Engineer: A cysteine at the end of a helix marks this site on our target, a TipAS antibiotic-recognition domain-containing protein from Planctomycetia. The binder is a nanobody.

Target sequence: MNDAEIIPRSYQKWRECITVRCGFPLTRSFVTARLEELRNPKHPKTSEFAQKYGSEYLQQVISWFEQAERSAS

Starting nanobody: QVQLQESGGGLVQAGGSLRLSCAASGRLDSDTWMGWFRQAPGKEREFVAAINWSGSEKNYADSVKGRFTISRDNAKNTVYLQMNSLKPEDTAVYYCAAYSLNVGGLPNFYWGQGTQVTVSS

Backbone model:
Amino acid sequence: MNDAEIIPRSYQKWRECITVRCGFPLTRSFVTARLEELRNPKHPKTSEFAQKYGSEYLQQVISWFEQAERSAS
Amino acid sequence: QVQLQESGGGLVQAGGSLRLSCAASGRLDSDTWMGWFRQAPGKEREFVAAINWSGSEKNYADSVKGRFTISRDNAKNTVYLQMNSLKPEDTAVYYCAAYSLNVGGLPNFYWGQGTQVTVSS
Repeated sequence: MNDAEIIPRSYQKWRECITVRCGFPLTRSFVTARLEELRNPKHPKTSEFAQKYGSEYLQQVISWFEQAERSAS
Repeated sequence: QVQLQESGGGLVQAGGSLRLSCAASGRLDSDTWMGWFRQAPGKEREFVAAINWSGSEKNYADSVKGRFTISRDNAKNTVYLQMNSLKPEDTAVYYCAAYSLNVGGLPNFYWGQGTQVTVSS
């Protein structure tokens, strides 16, 4: 009930939310799979995300995944 | 839609052990992780451990690696946290969570009510 949704406004906060707060590693395979989905506006999950957060934020998140992909070893 | 019930908290001396249990009711799909988070007074809730639906992947916070073990019993829809070598710093309310990341990497959590773990010196 008291879980206010936190919407990250920077790459660092977004990355920390996934990796530190939620404990999910940002592996290359994870990032690659999510980028395929996010870049397809006809995928239901991507469409739903854009409706909830807006197209501008969707593009921001795509850029953050792209940044993570460049940093993945 | 998903309800989580923790048990197993209590008072224990430093160096001791406790086992937490979290029984889930309702529907969990294969994208859902279950895990444990903790919150000490005046601090933010922090990740402790999580396990994926199949049990094949487990993640731990650095502060608990080697001391805590997460496991699950899918027949009972229950997740366990075995906590060994407890320290006073482990004192917190421990919350069970069921959660997934949406396509953009933002989490959606279902939380239990929490169980108190107190480690005395």

How do they meet?

Analyst: Every structure and binding effect here is computed, with none measured in a laboratory. Numbering is sequential along each chain, without an antibody scheme. That cysteine, target Cys22, meets the binder's framework and CDR3 loop, while neighbouring Gly23 and Phe24 draw in CDR2 and CDR1. CDR3 also reaches target Trp14, Arg34 and Phe49. Each mutant is compared with the baseline, the best design so far.

Engineer: Is predicted binding lower or higher after Gly104Arg?

Analyst: Much lower. Gly104 in CDR3 makes a backbone hydrogen bond to target Trp14, whereas the mutant has no reliable placement. There is probably no room for arginine.

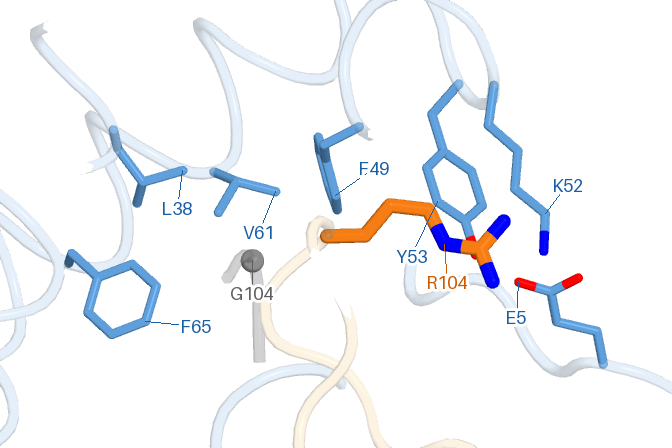
Gly104Arg overlaid on the baseline pose, with the old residue gray, the new orange, and target residues including Phe49, Tyr53 and Phe65 blue. Dashes in these pictures mark polar contacts in a single prediction; the text follows the consensus of the predictions, so the two can differ.

Engineer: Assess whether Leu106Phe damages binding.

Analyst: It does; predicted binding suffers badly. Leu106 in CDR3 nestles against target Pro8, Phe49 and Tyr53. With phenylalanine no convincing complex emerges, perhaps because the rigid ring fits that space poorly.

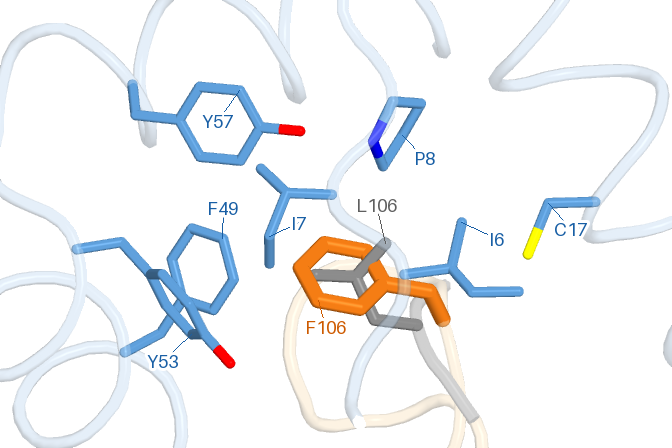
Leu106Phe beside target Pro8, Phe49 and Tyr53.

Engineer: Is Met34Ile likely to be harmful?

Analyst: No, it is predicted to be beneficial, and it joins the baseline. Neither residue at this CDR1 position consistently touches the target, so contacts don't explain the gain. Isoleucine might support the binder's loops better from within.

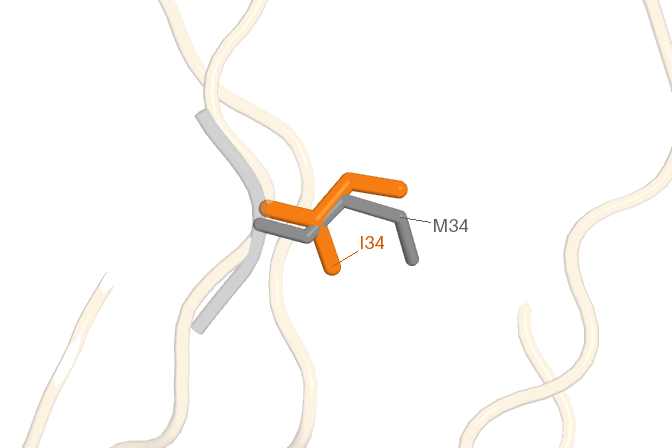
Met34Ile, with no target residue near enough to draw.

Engineer: Is Leu101Asp tolerated without loss of affinity?

Analyst: No, predicted affinity falls sharply. Leu101 in CDR3 rests on target Cys22 and Phe24, and aspartate leaves the docking uncertain. Burying a charge against that nonpolar patch is probably costly.

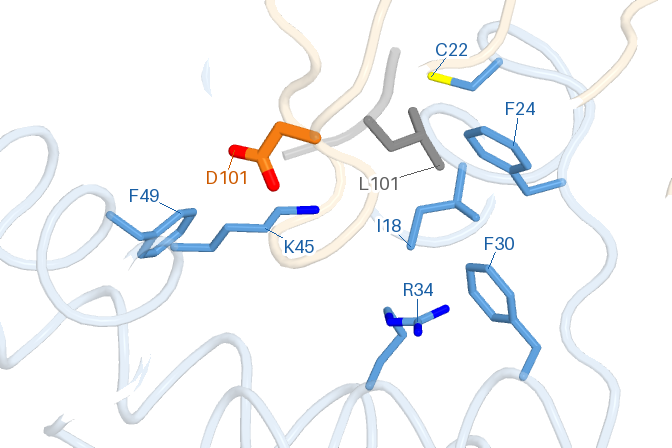
Leu101Asp near target Ile18, Cys22 and Phe24.

Engineer: Does Leu106Gly weaken or strengthen binding?

Analyst: It greatly weakens predicted binding. Glycine has no side chain to fill the space by target Pro8, Phe49 and Tyr53, and may also loosen the loop. The mutant finds no dependable pose.

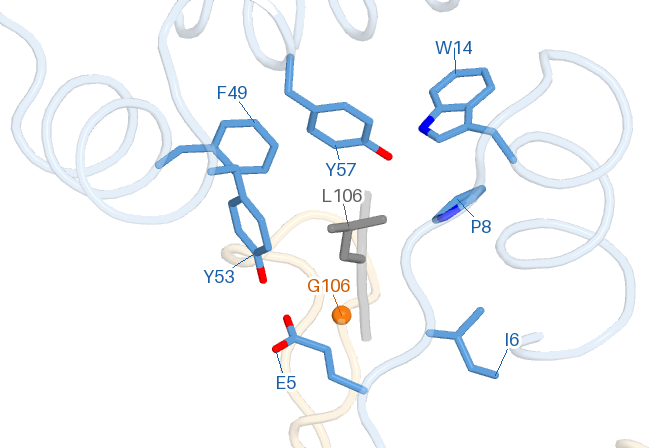
Leu106Gly overlaid on the baseline pose, near target Pro8, Phe49 and Tyr53.

Engineer: Does the Asn59Glu mutant bind less well than the baseline?

Analyst: Yes, far less well in the prediction. Asn59 in CDR2 hydrogen-bonds to the backbone of target Gly23, while glutamate lies against target Pro25 instead. An amide can donate a hydrogen bond and a carboxylate cannot, which may explain the loss.

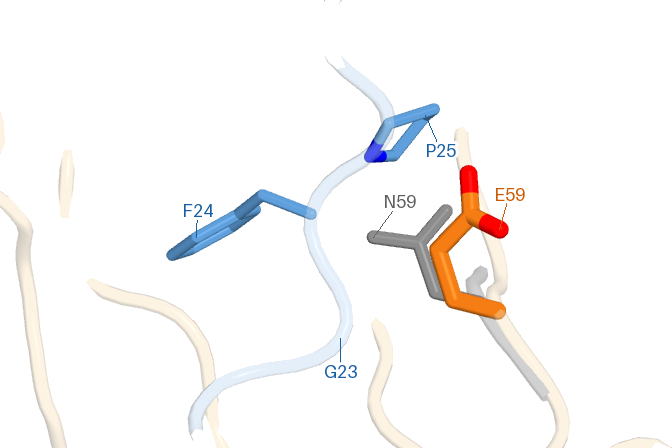
Asn59Glu beside target Gly23, Phe24 and Pro25.

Engineer: Is predicted binding lower or higher after Trp53Arg?

Analyst: Higher, so it joins Met34Ile in the baseline. Neither side chain at this CDR2 position keeps a target contact. Elsewhere, binder Asn59 gains packing against target Gly23, while binder Asp31 loses its salt bridge to target Lys45. That trade doesn't clearly explain the improvement, which may be indirect.

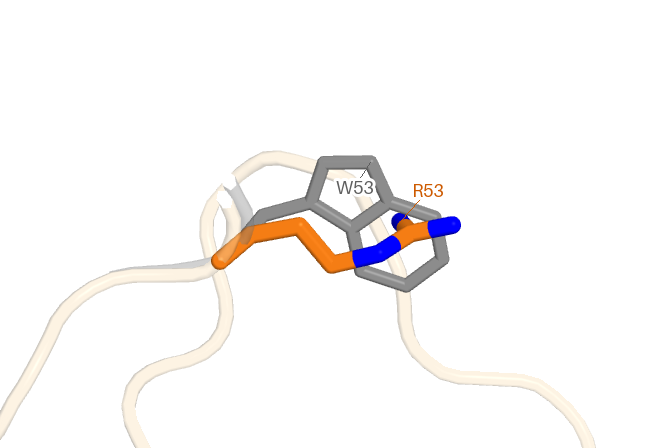
Trp53Arg, with no target residue close enough to show.

Engineer: Assess whether Gly105Pro damages binding.

Analyst: It does; modelled binding suffers severely. Gly105 in CDR3 only grazes target Trp14, Ile18, Arg34 and Phe65. Proline makes a backbone hydrogen bond to Trp14 and meets target Phe49, Tyr53 and Tyr57, but the binder shifts. Although other contacts form, binder Asn59, Leu101 and Asn102 lose their packing on target Gly23, Cys22 and Phe49, respectively. Proline's restricted backbone probably distorts the loop.

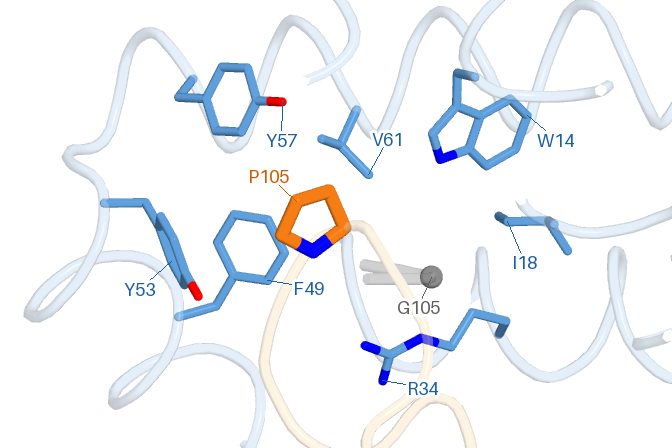
Gly105Pro among target Trp14, Phe49, Tyr53 and Tyr57.

Engineer: Is Phe109Ile likely to be harmful?

Analyst: Yes, it is predicted to be very harmful. Phe109 in CDR3 covers target Cys22, whereas isoleucine merely brushes target Asn2 and Asp3. Binder Val103 also parts from target Glu37. Isoleucine is hydrophobic too, but seems to lack the ring's reach.

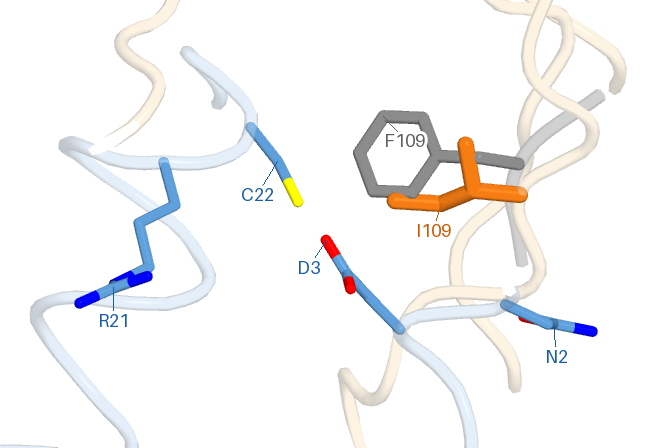
Phe109Ile near target Asn2, Asp3 and Cys22.

Engineer: On the present baseline, is Gly104Arg tolerated without loss of affinity?

Analyst: No, predicted affinity again drops steeply. Glycine's backbone bond to target Trp14 gives way to an unresolved binding mode. The retained replacements apparently do nothing to accommodate arginine here.

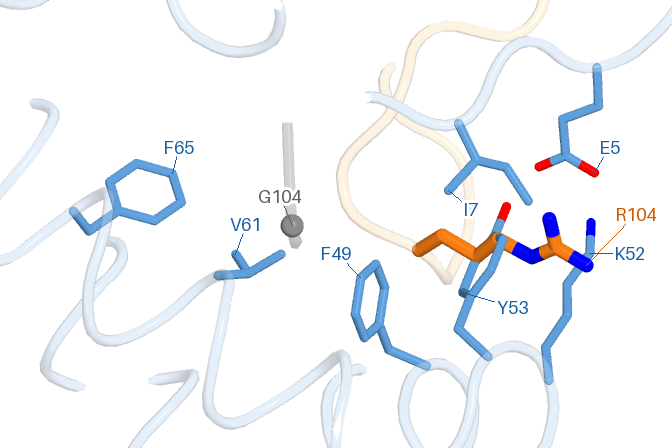
Gly104Arg overlaid on the baseline pose, near target Phe49, Tyr53 and Val61.

Engineer: Does Trp33Leu weaken or strengthen binding?

Analyst: It weakens computed binding. Both residues at this CDR1 position touch target Phe24, but leucine offers less surface, which may matter. Binder Asn59 also moves its packing from target Gly23 to Pro25, and binder Val103 loses target Glu37.

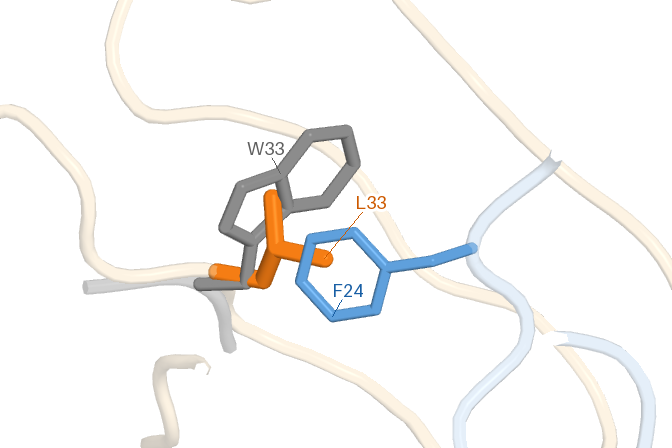
Trp33Leu beside target Phe24.

Engineer: Does the Trp33Tyr mutant bind less well than the baseline?

Analyst: Yes, it is expected to bind less well. Tyrosine keeps the contact with target Phe24, so no lost partner explains it. Taken with leucine, this suggests that tryptophan's broad double ring matters beyond being aromatic or hydrophobic.

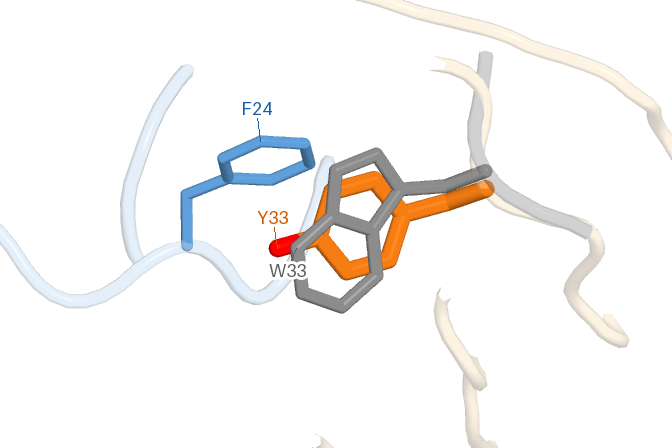
Trp33Tyr beside target Phe24.

Engineer: Is predicted binding lower or higher after Asn102Ser?

Analyst: Far lower. Asn102 in CDR3 leans on target Phe49 and makes a backbone hydrogen bond to target Arg34. Serine could in principle keep that bond, yet the complex becomes uncertain, so asparagine's side chain may help shape the loop.

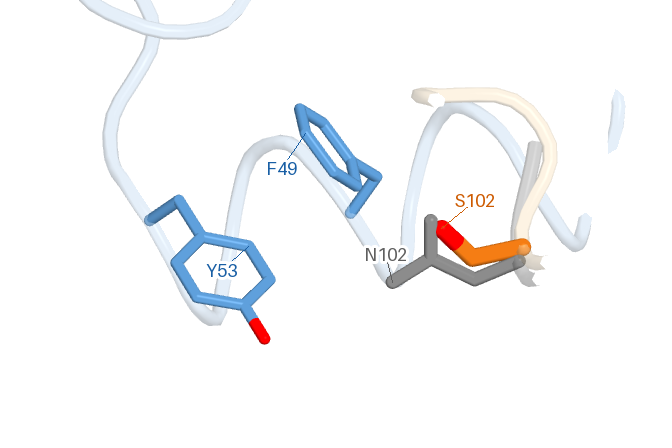
Asn102Ser near target Phe49 and Tyr53.

Engineer: Assess whether Tyr99Phe damages binding.

Analyst: It does; predicted binding suffers. Tyr99 in CDR3 hydrogen-bonds to the backbone of target Cys22 and sits against Cys22 and Phe24. Phenylalanine only skims Cys22. The missing hydroxyl probably both supplies the bond and holds the ring in place.

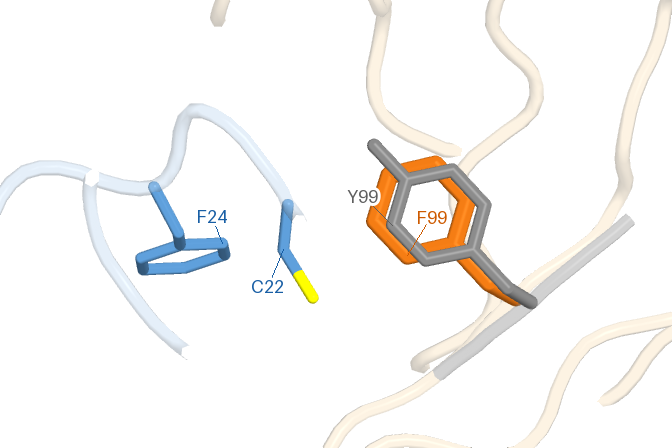
Tyr99Phe beside target Cys22 and Phe24.

Engineer: Is Val103Ile likely to be harmful?

Analyst: Yes, the prediction points to harm. Val103 in CDR3 makes a backbone hydrogen bond to target Arg34 and fits among target Glu37, Leu38, Lys45 and Phe49. Isoleucine keeps all this and adds packing on target Arg34 and Thr46, so contacts alone don't explain the decline. The extra carbon may crowd a snug pocket.

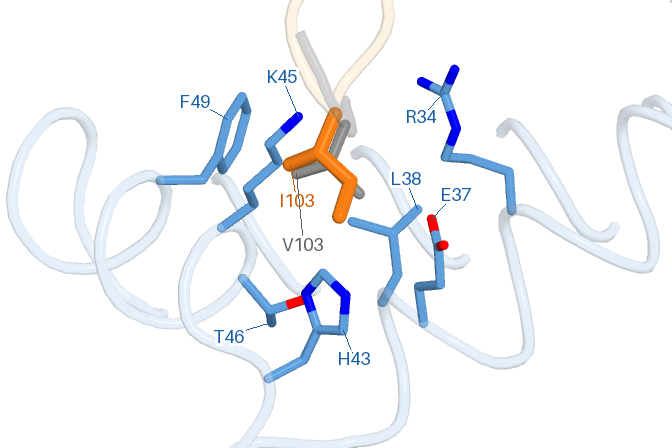
Val103Ile among target Arg34, Glu37, Leu38, Lys45, Thr46 and Phe49.

Engineer: Is Asn102Thr tolerated without loss of affinity?

Analyst: No, the predicted loss is large. Where asparagine engages target Arg34 and Phe49, threonine gives no trustworthy arrangement. As with serine, a short hydroxyl side chain seems a poor substitute for the amide.

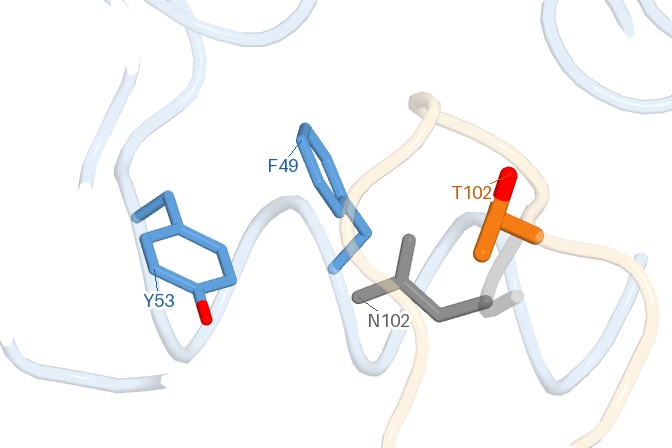
Asn102Thr near target Phe49 and Tyr53.

Engineer: Does Leu106Ser weaken or strengthen binding?

Analyst: It sharply weakens modelled binding. Small, polar serine probably cannot replace leucine against target Pro8, Phe49 and Tyr53, and the binder's position becomes unclear. With phenylalanine and glycine also losing, this spot appears to select for both size and hydrophobicity.

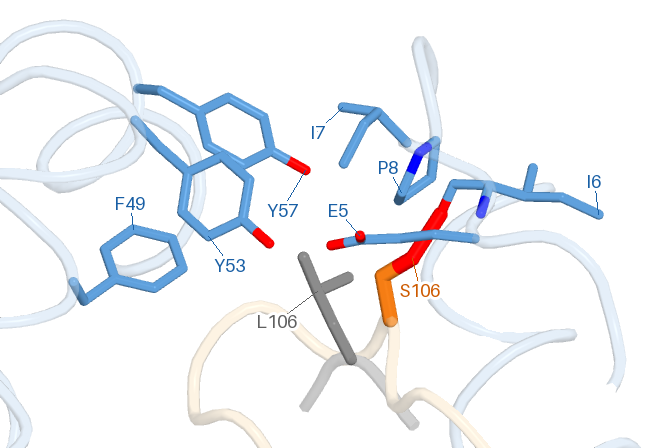
Leu106Ser beside target Pro8, Phe49 and Tyr53.

Engineer: Which design is best overall?

Analyst: Met34Ile/Trp53Arg, which is predicted to bind far better than the start and has a confidently modelled interface.

Final sequence: QVQLQESGGGLVQAGGSLRLSCAASGRLDSDTWIGWFRQAPGKEREFVAAINRSGSEKNYADSVKGRFTISRDNAKNTVYLQMNSLKPEDTAVYYCAAYSLNVGGLPNFYWGQGTQVTVSS

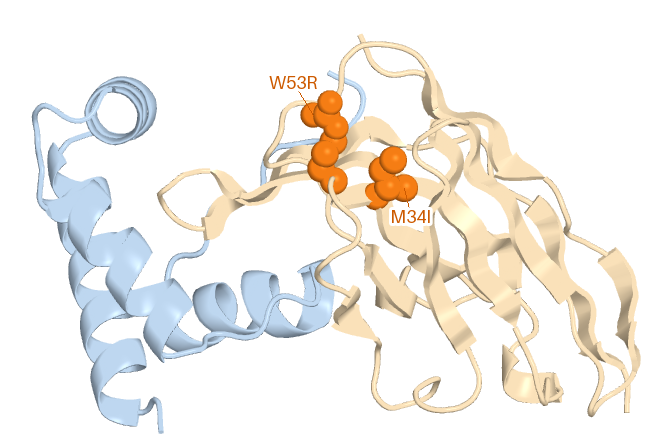
The whole final complex, with the target pale blue, the binder pale orange and the Met34Ile/Trp53Arg side chains as orange spheres.

Engineer: What does this target want from a binder?

Analyst: The predictions favor close, mostly nonpolar cover around target Cys22 and Phe24, supplied by the large rings of binder Trp33 and Phe109 and by aliphatic Leu101. Binder Phe47 and Pro107 also touch Cys22, but are untested. Hydrogen bond donors, binder Tyr99 and Asn59, suit the target backbone at Cys22 and Gly23.

Along CDR3, they favor the amide of Asn102, compact Val103, glycines at 104 and 105, and a medium-sized hydrophobic Leu106, with backbone bonds to target Arg34 and Trp14. They disfavor charge at binder positions 59, 101 and 104, proline at 105, and even conservative changes of size at the contacts tested. The predicted gains come from binder Ile34 and Arg53, both outside the direct interface.